Sequence changes at the interface between a nanobody and a DUF7674 domain-containing protein

The target is a DUF7674 domain-containing protein from Flavobacteriales, possibly one domain of a longer chain. The binder is a nanobody, a single-domain antibody with three binding loops (CDR1 to CDR3) on a framework. Residues are numbered sequentially along each chain shown.

Target sequence: MKNNNWTNLVDGKMNPNEYYSEMITEFPILKNEIENEEPEMVHFRMEIFSSYNIEQIKTKKHSELKRCFEFQESRIEKLNHELINAMNVSYCESLLLGECAKEMADIKELMTPKLKRFYEEYGKYYEELTKS

Starting nanobody sequence: QVQLVETGGGLVQAGGSLRLSCVASGGTLSSYSMGWFRQAPGKERDFVAGILRISGYQYYQDSVKGRFTISRDNAKNTVYLQMNSLKPEDTAVYYCKAFPTWSPDPSESDSVWGRGTLVTVSS

The two are predicted to dock like this:
Amino acid sequence: MKNNNWTNLVDGKMNPNEYYSEMITEFPILKNEIENEEPEMVHFRMEIFSSYNIEQIKTKKHSELKRCFEFQESRIEKLNHELINAMNVSYCESLLLGECAKEMADIKELMTPKLKRFYEEYGKYYEELTKS
Amino acid sequence: QVQLVETGGGLVQAGGSLRLSCVASGGTLSSYSMGWFRQAPGKERDFVAGILRISGYQYYQDSVKGRFTISRDNAKNTVYLQMNSLKPEDTAVYYCKAFPTWSPDPSESDSVWGRGTLVTVSS
């Protein structure tokens, strides 16, 4: 049974192989870590990118952080179902709940428009999920 | 470097239950997303279940959804796999894995595997 709170998003055609190939091209520093994980490990590959983003937040490398946000922004409407799920539960959740959670009030203002909306929609979804 | 040890495997009849444990030493389990994999004889190692380090969000391969539950007890430095309604097709060596996060130190970026524990499900 699928979790469908993202069903208002149109599934795109970009698959994980394309997405992570483009990520490695843009961020070669991540190549070995991503390739050490099997292609089917879509969520765990995304956590590698999330932790890279978090390192840029921790070290205040905002120029590199903006490059990370731009990478996501240009692809966010193209992602297939698997990648959309990984964007929610691996990328957005890591930012929302991880070690830089309290910085995110300021950091989200550095996000590009579509990514910021996606991030904030996940935050509302997460609040609904945990209200019980 | 973190080391992982699985326990709890054994022989069980179809329809039965087992709980596997994966205990971490030499590191803190809460620093890792964790997964269970299995390898049946003559097959490749397949993903079974995973749990994200921050939220505890859980994933399952479709064939085990509703039957298996992954969980984590950070105070005991342990991740569990509760396996219910076992089938002969679940027979495999089960491995736990600690997934790395990205680090400026490349030596901290390697995943870690346990040694495995055998689960045999008889009809």

All structures and binding effects described here are computed predictions, not laboratory measurements.

1. The first mutant carries p.Leu52Met in CDR2 of the nanobody. In the template, here the starting design, Leu52 packs against Phe44 and Val89 of the target. The mutant scores level with the template, which is kept. Met52 holds on to Phe44 and adds His43 and Glu47, while the contact with Val89 disappears; nearby, the backbone of binder Ser55 gains a hydrogen bond to Glu93. Methionine is also hydrophobic and similar in size to leucine, which probably explains why the exchange is neutral.

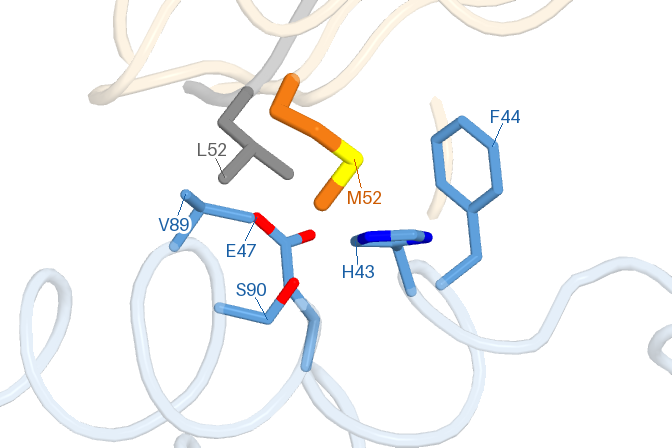
Close-up of p.Leu52Met, with the old side chain in gray, the new one in orange and target residues His43, Phe44, Glu47, Val89 and Ser90 in blue. Dashes in these pictures mark polar contacts in a single prediction; a bond that most other predictions lack is treated as absent in the text.

2. Two changes come together in the next mutant: p.Ser33Lys in CDR1 and p.Arg53His in CDR2. Ser33 of the template packs against target Phe44 and hydrogen-bonds to Glu47, whereas Arg53 only grazes Glu47 and Glu99. The mutant scores far below the template, which remains unchanged. Neither new side chain is placed with confidence, so its contacts cannot be read. Lysine is much longer than serine and may not fit the same space, but the pair does not show how the loss divides between the two positions.

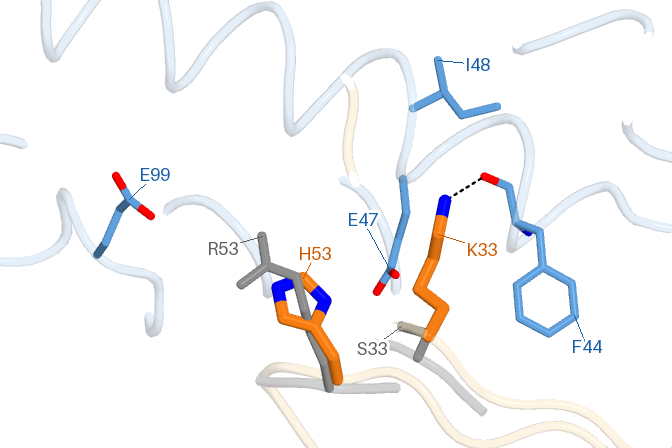
Close-up of p.Ser33Lys and p.Arg53His, with target residues Phe44, Glu47, Ile48 and Glu99.

3. This mutant combines p.Leu52Asp in CDR2 with p.Pro104Ser in CDR3. Before the changes, Leu52 packs against Phe44 and Val89 of the target, and Pro104 against Glu55. The modelled interaction gets much weaker, and neither change is carried forward. The model gives no dependable position for Asp52 or Ser104. A negative charge is expected to sit poorly beside hydrophobic Phe44 and Val89, with acidic Glu47 also close, though the share owed to Ser104 stays unknown.

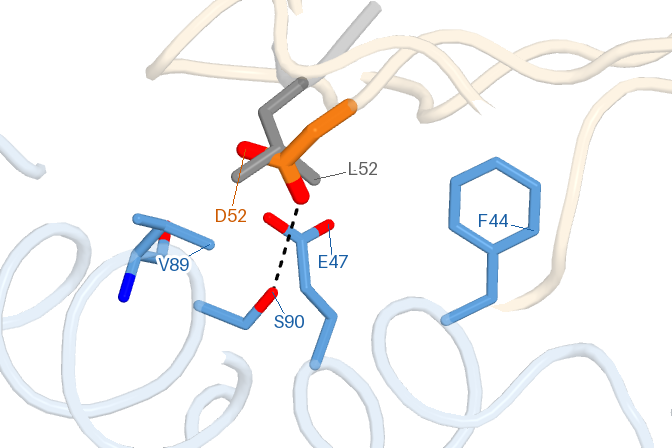
Close-up of p.Leu52Asp, with target residues Phe44, Glu47, Val89 and Ser90.

4. Both changes in this mutant fall in CDR3: p.Thr101Ser and p.Ser111Tyr. Thr101 packs against target Ser51, while Ser111 sits at the edge of the interface, just reaching Glu37. The mutant scores below the template, so the template stands. Ser101 now makes only marginal contact with Ser51, Tyr111 packs against Asn36, and binder Leu52 picks up Ser90. Serine lacks threonine's methyl group, which may account for the looser contact at position 101; whether that or the bulky tyrosine costs more cannot be told from the pair.

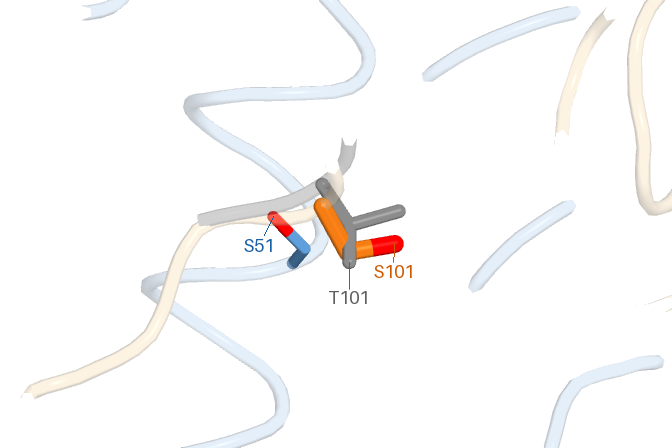
Close-up of p.Thr101Ser, with target residue Ser51.

5. Here p.Ser33Pro in CDR1 is paired with p.Arg53Val in CDR2. The serine being replaced packs against target Phe44 and hydrogen-bonds to Glu47; the arginine lies at the margin, near Glu47 and Glu99. The modelled interaction gets weaker, and the template is retained. Both new side chains are placed too uncertainly for their contacts to be described. Proline has no hydroxyl with which to replace serine's hydrogen bond, a likely part of the loss, but the effect of Val53 is not separated from it.

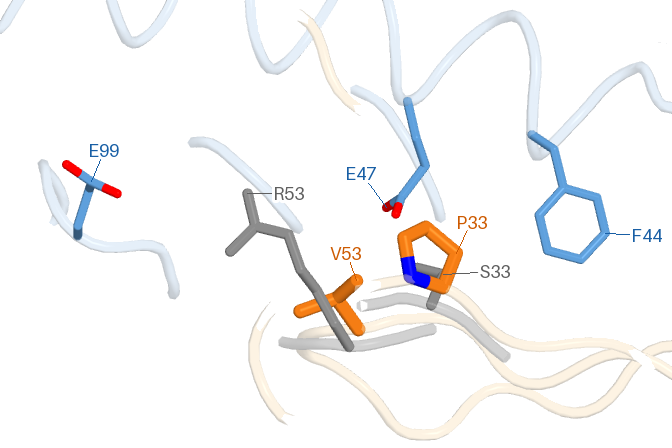
Close-up of p.Ser33Pro and p.Arg53Val, with target residues Phe44, Glu47 and Glu99.

6. A single change in CDR2, p.Arg53Gln, removes the positive charge from a residue that has only slight contact with Glu47 and Glu99 of the target. The score is essentially unchanged, and the template keeps its arginine. Gln53 still comes near Glu47 but no longer reaches Glu99. Because the arginine makes so little contact to begin with, little is probably lost by replacing it with a neutral polar side chain.

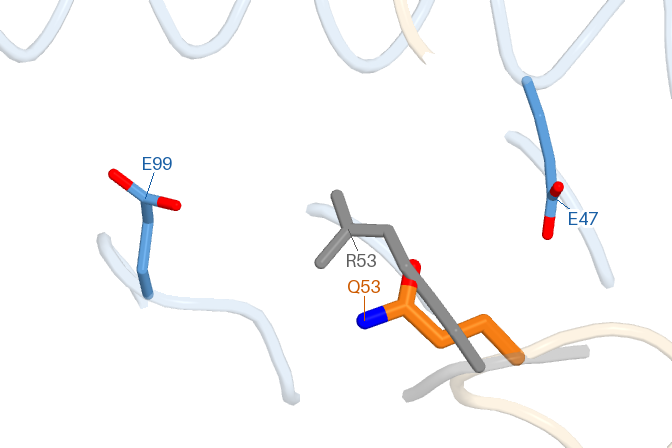
Close-up of p.Arg53Gln, with target residues Glu47 and Glu99.

7. In p.Tyr57Phe, also in CDR2, a tyrosine that packs against target Val89 loses its hydroxyl and keeps its ring. Mutant and template score about the same, so the tyrosine stays. Phe57 still packs against Val89 and now touches His43 as well. The aromatic ring appears to supply most of what this position offers, with the hydroxyl contributing little.

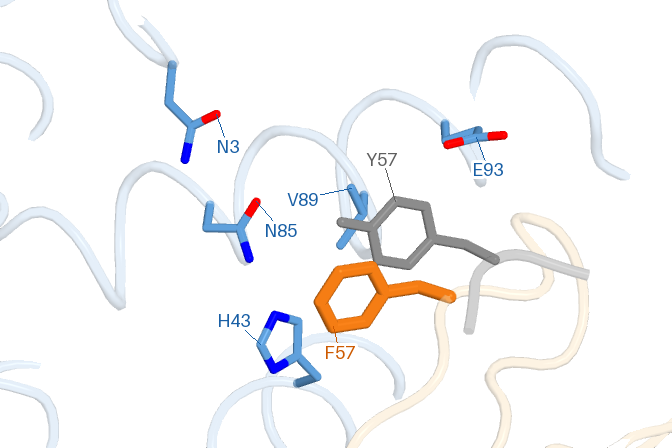
Close-up of p.Tyr57Phe, with target residues Asn3, His43, Asn85, Val89 and Glu93.

8. The CDR1 serine is changed on its own in p.Ser33Ile. In the template it packs against target Phe44 and hydrogen-bonds to Glu47. The mutant scores below the template and is set aside. Ile33 has no confidently modelled position, so no new contact can be claimed for it. Isoleucine is larger than serine and cannot form a side-chain hydrogen bond, which makes it a plausible misfit beside the acidic Glu47.

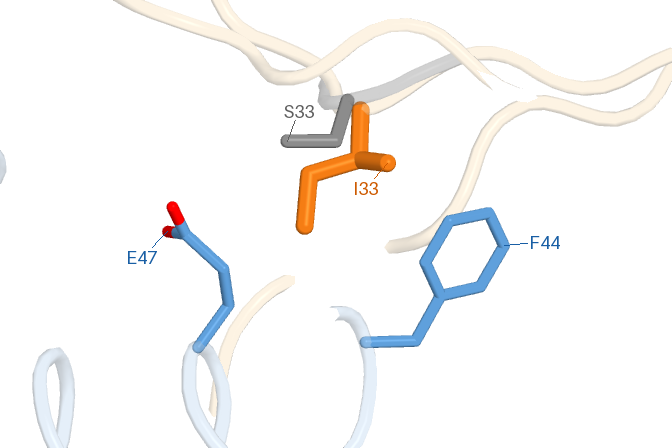
Close-up of p.Ser33Ile, with target residues Phe44 and Glu47.

9. In CDR3, p.Trp102Thr replaces the residue with the broadest set of contacts in the template. Trp102 packs against Ile29, Leu30, Glu33, Ile48, Ser51, Tyr52 and Glu55 of the target, and its backbone hydrogen-bonds to Ser51. The mutant scores far below the template, which therefore keeps its tryptophan. Thr102 is not positioned reliably in the model. A small side chain without a ring is unlikely to cover the same stretch of target surface, and this probably explains the large loss.

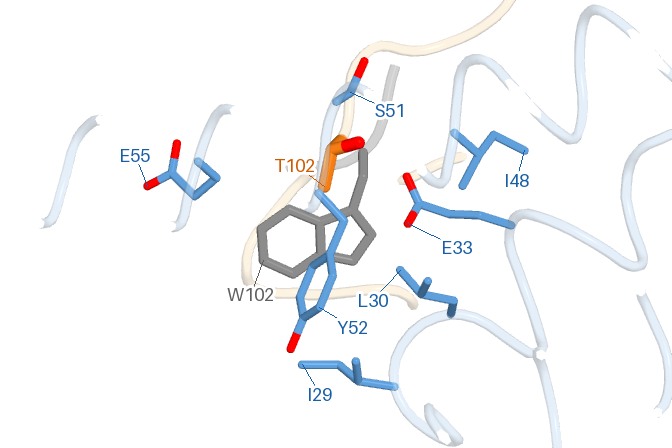
Close-up of p.Trp102Thr, with target residues Ile29, Leu30, Glu33, Ile48, Ser51, Tyr52 and Glu55.

10. The change p.Tyr59Phe takes a hydroxyl away from a CDR2 tyrosine that packs against His43 and Phe44 of the target. This mutant scores above the template and replaces it, so Phe59 is carried forward. The phenylalanine packs against the same two residues, and the contacts alone do not explain the gain. One possible reason is that a purely hydrophobic ring suits the neighbourhood of Phe44 better than a ring bearing a polar group.

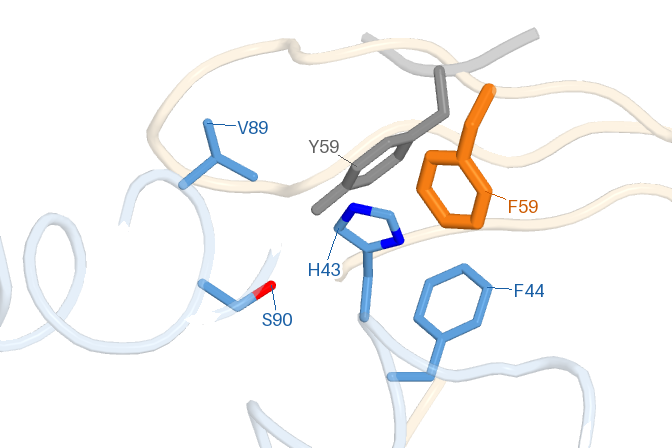
Close-up of p.Tyr59Phe, with target residues His43, Phe44, Val89 and Ser90.

11. Two interface rings are altered at once, by p.Phe59Asn in CDR2 and p.Trp102Tyr in CDR3. In the current template Phe59 packs against target His43 and Phe44, while Trp102 packs against Ile29, Leu30, Glu33, Tyr52 and Glu55, with a backbone hydrogen bond to Ser51. The double mutant scores below the template, and both changes are dropped. Asn59 hydrogen-bonds to His43 but no longer packs against Phe44. Tyr102 keeps most of the tryptophan's contacts and the backbone hydrogen bond, losing Glu33 and adding packing against Ser51. Elsewhere, binder Tyr57 gains Asn85, and contact with Met41 passes from Phe37 to Phe99. The lost hydrophobic packing at position 59 may matter, but the pair does not isolate it.

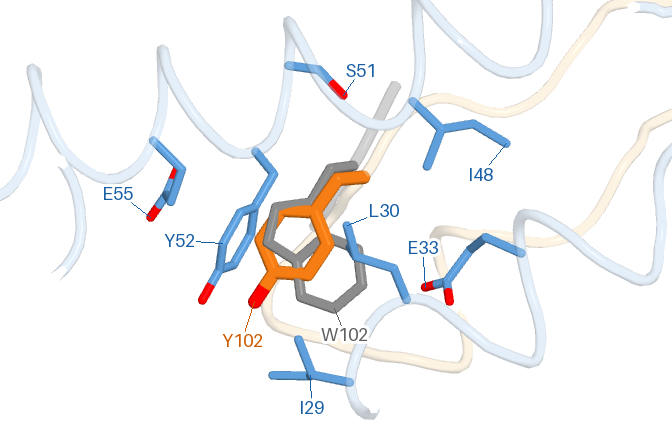
Close-up of p.Trp102Tyr, with target residues Ile29, Leu30, Glu33, Ile48, Ser51, Tyr52 and Glu55.

12. The change p.Ile51Phe lies in CDR2, at a residue that comes only marginally close to target Phe44. The modelled interaction gets stronger, and Phe51 joins Phe59 in the new template. The phenylalanine itself has no more contact with Phe44 than the isoleucine did. Contact with target Met41 moves from binder Phe37 to Phe99, a modest rearrangement that does not clearly account for the gain. The larger ring may act indirectly, through its neighbours within the nanobody.

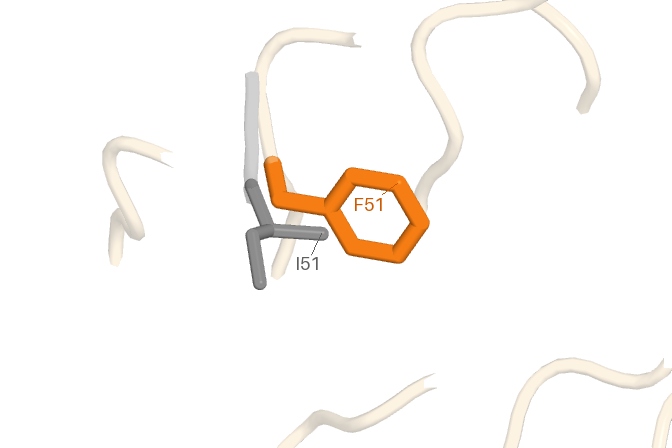
Close-up of p.Ile51Phe, where no target residue is close enough to be drawn.

13. With p.Ser33Ala, the CDR1 serine loses only its hydroxyl. That serine packs against target Phe44 and hydrogen-bonds to Glu47. The mutant scores far below the template, and the serine is kept. Ala33 still packs against Phe44, but its hydrogen bond to Glu47 is gone. The backbone of binder Arg53 gains one to Glu47, the backbone of Trp102 loses its own to Ser51, and packing against Met41 shifts from Phe99 back to Phe37. Since alanine is so close to serine in size, the missing hydroxyl is the likeliest source of the trouble.

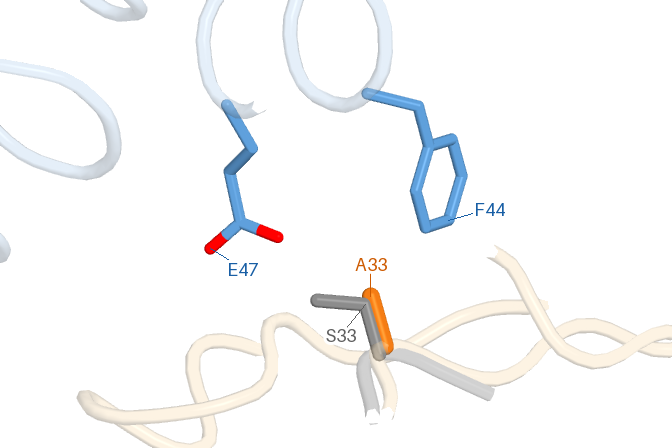
Close-up of p.Ser33Ala, with target residues Phe44 and Glu47.

14. This mutant joins p.Ile54Tyr in CDR2 to p.Trp102Tyr in CDR3. Ile54 packs against Glu93, Ser94 and Leu97 of the target; Trp102 packs against Ile29, Leu30, Tyr52 and Glu55 and hydrogen-bonds to Ser51 through its backbone. The mutant scores above the template, and both tyrosines are carried forward. Tyr54 keeps Ser94 and Leu97 and exchanges Glu93 for Gly98. Tyr102 retains all the tryptophan's contacts, including the backbone hydrogen bond, and also packs against Ser51. Binder Ser55 now hydrogen-bonds to Glu93 through both backbone and side chain, while Leu52 loses Ser90 and Arg53 loses a salt bridge with Glu99. Tyrosine can combine ring packing with polarity, which may suit these mixed surfaces, but the gain belongs to the pair and cannot be assigned to either change.

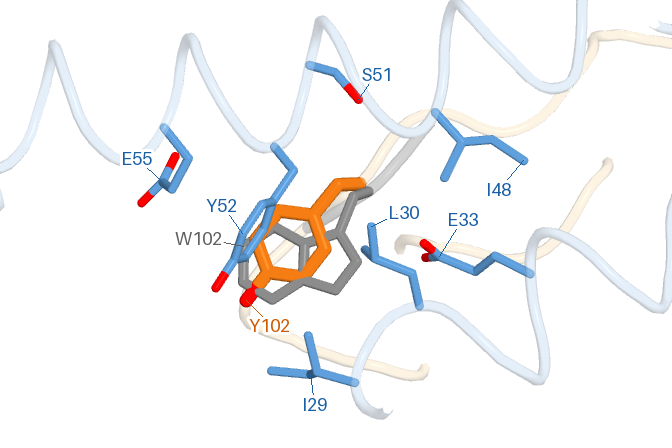
Close-up of p.Trp102Tyr, with target residues Ile29, Leu30, Glu33, Ile48, Ser51, Tyr52 and Glu55.

15. In p.Met34Asn, a CDR1 methionine at the fringe of the interface, only just reaching target Phe44, becomes a polar amide. The mutant scores below the template, so Met34 remains. Asn34 has the same slight contact with Phe44, and no other contact changes, so the interface does not explain the result. A polar group in place of a hydrophobic one might instead disturb packing inside the nanobody.

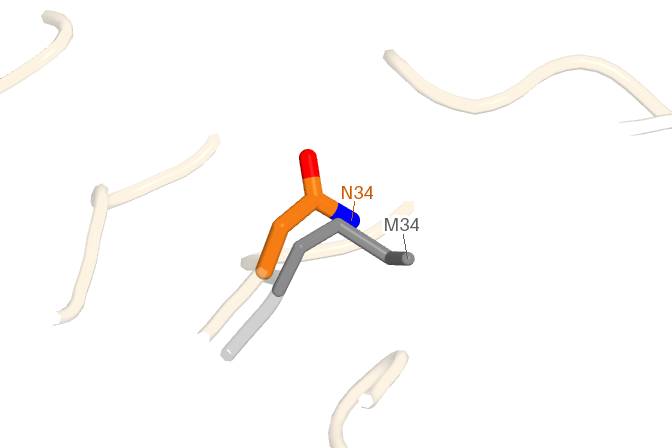
Close-up of p.Met34Asn, where no target residue is close enough to be drawn.

16. The CDR3 change p.Ser111His puts a larger, ring-bearing side chain where serine makes only slight contact with target Glu37. The modelled interaction gets weaker, and the template retains serine. His111 packs against Asn36 and Glu37, yet binder Pro100 loses its own packing against Glu37. The bulkier side chain may gain its contacts partly at the expense of this neighbour.

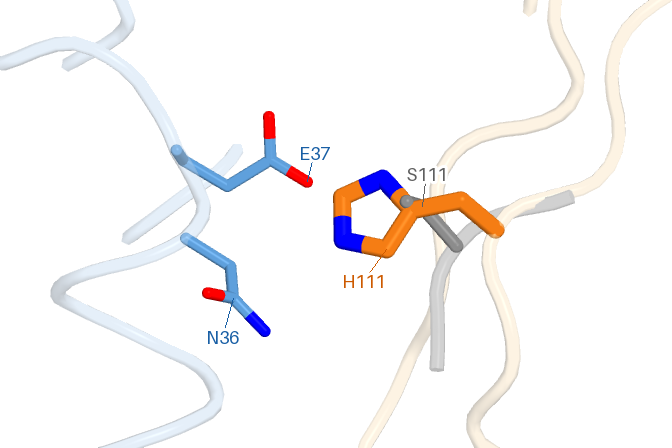
Close-up of p.Ser111His, with target residues Asn36 and Glu37.

17. Position 52 in CDR2 is changed again, this time by p.Leu52Phe. In the current template, Leu52 packs against His43, Phe44, Glu47 and Val89 of the target. The mutant scores below the template, and leucine is kept. Phe52 still touches Glu47 but turns to Ser90 and Glu93, giving up His43, Phe44 and Val89. Binder Thr101 gains Glu47, and Phe99 loses Glu37. The larger ring seems to exchange hydrophobic neighbours for more polar ones, a plausible reason for the loss.

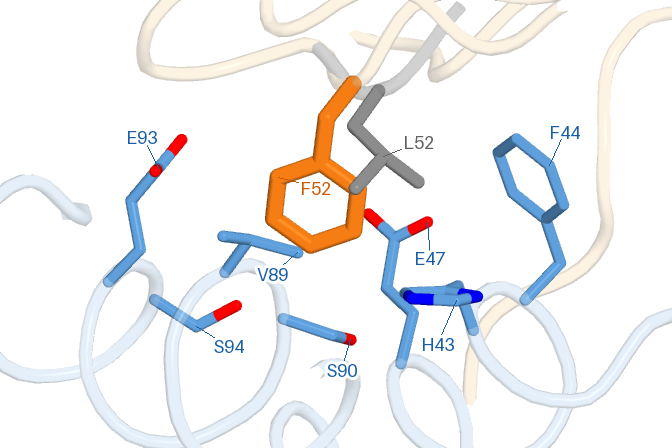
Close-up of p.Leu52Phe, with target residues His43, Phe44, Glu47, Val89, Ser90, Glu93 and Ser94.

18. Two arginines enter CDR3 side by side through p.Thr101Arg and p.Tyr102Arg. Thr101 packs against target Ser51; Tyr102 packs against Ile29, Leu30, Ser51, Tyr52 and Glu55, with a backbone hydrogen bond to Ser51. The mutant scores far below the template, which is left as it was. Arg101 forms a salt bridge with Glu99, and Arg102 forms salt bridges with Glu33 and Glu55 while still packing against Ser51 and Tyr52. Contact with Ile29 and Leu30 is lost, as is the backbone hydrogen bond. Binder Phe99, Pro100 and Pro104 also lose their packing against Met41, Glu37 and Glu55, respectively. The new charge pairs apparently do not make up for the lost packing, although the two arginines cannot be judged separately.

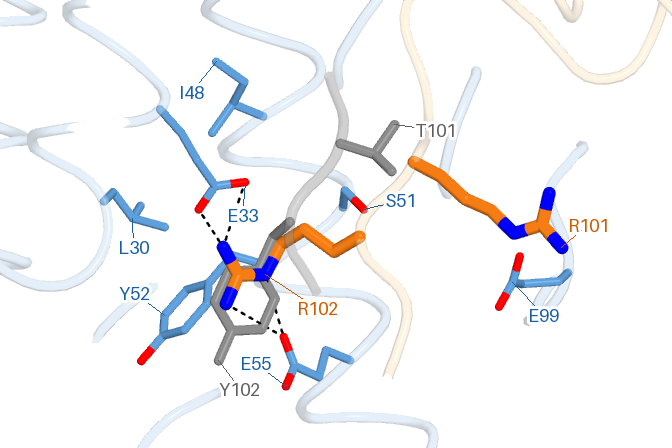
Close-up of p.Thr101Arg and p.Tyr102Arg, with target residues Leu30, Glu33, Ile48, Ser51, Tyr52, Glu55 and Glu99.

The best design overall is the template that emerges from mutant 14. It differs from the starting nanobody by p.Ile51Phe, p.Ile54Tyr, p.Tyr59Phe and p.Trp102Tyr, and it scores far above it, with a confidently predicted interface.

Final nanobody sequence: QVQLVETGGGLVQAGGSLRLSCVASGGTLSSYSMGWFRQAPGKERDFVAGFLRYSGYQFYQDSVKGRFTISRDNAKNTVYLQMNSLKPEDTAVYYCKAFPTYSPDPSESDSVWGRGTLVTVSS

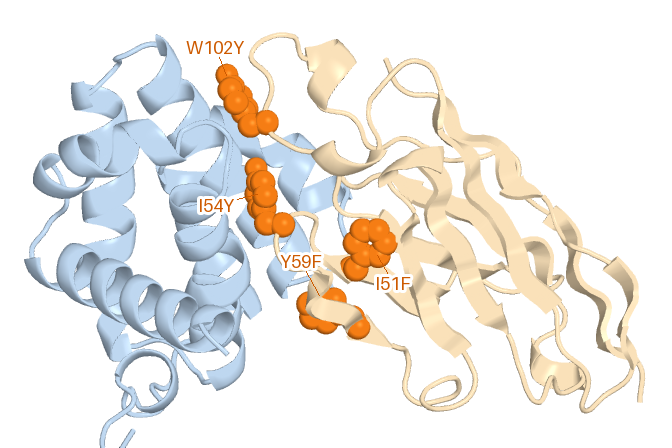
The whole final complex, with the target in pale blue, the nanobody in pale orange and the side chains that differ from the start as orange spheres.

What this target wants from a binder

The predictions favor a binder that lays hydrophobic and aromatic side chains over the target's helices and meets its many glutamates with a few well-placed polar groups. Position 102 carries the widest contact, reaching Ile29, Leu30, Ser51, Tyr52 and Glu55. It favors a large aromatic residue: threonine alone is very costly, and arginine fails in a pair despite its salt bridges. Tyrosine works there alongside Tyr54, though its own effect is never isolated.

Position 33 favors serine, small and able to hydrogen-bond to Glu47. Alanine and isoleucine each score lower alone, and lysine and proline do so in pairs. Position 52 favors a flexible hydrophobic side chain that stays on Phe44; methionine matches leucine, phenylalanine is worse, and aspartate fares badly in a pair. At position 59 phenylalanine is preferred to tyrosine, while asparagine is doubtful, having been tried only with another change. Position 57 accepts either aromatic ring.

Some positions matter despite little direct contact. Phenylalanine helps at position 51 and asparagine hurts at 34, for reasons the contacts leave open. Histidine at 111 gains contacts but lowers the score, so serine is the safer choice. Position 53 tolerates glutamine, and its salt bridge with Glu99 can be lost in a design that still improves. Lys97, facing Glu37, and Ser109, hydrogen-bonded to Glu33, look well matched to the acidic surface, but neither is tested by a change.

The main things to avoid are losing the hydroxyl at position 33, shrinking the ring at 102 to a small side chain, and counting on new charge pairs or extra contacts to repay lost hydrophobic packing.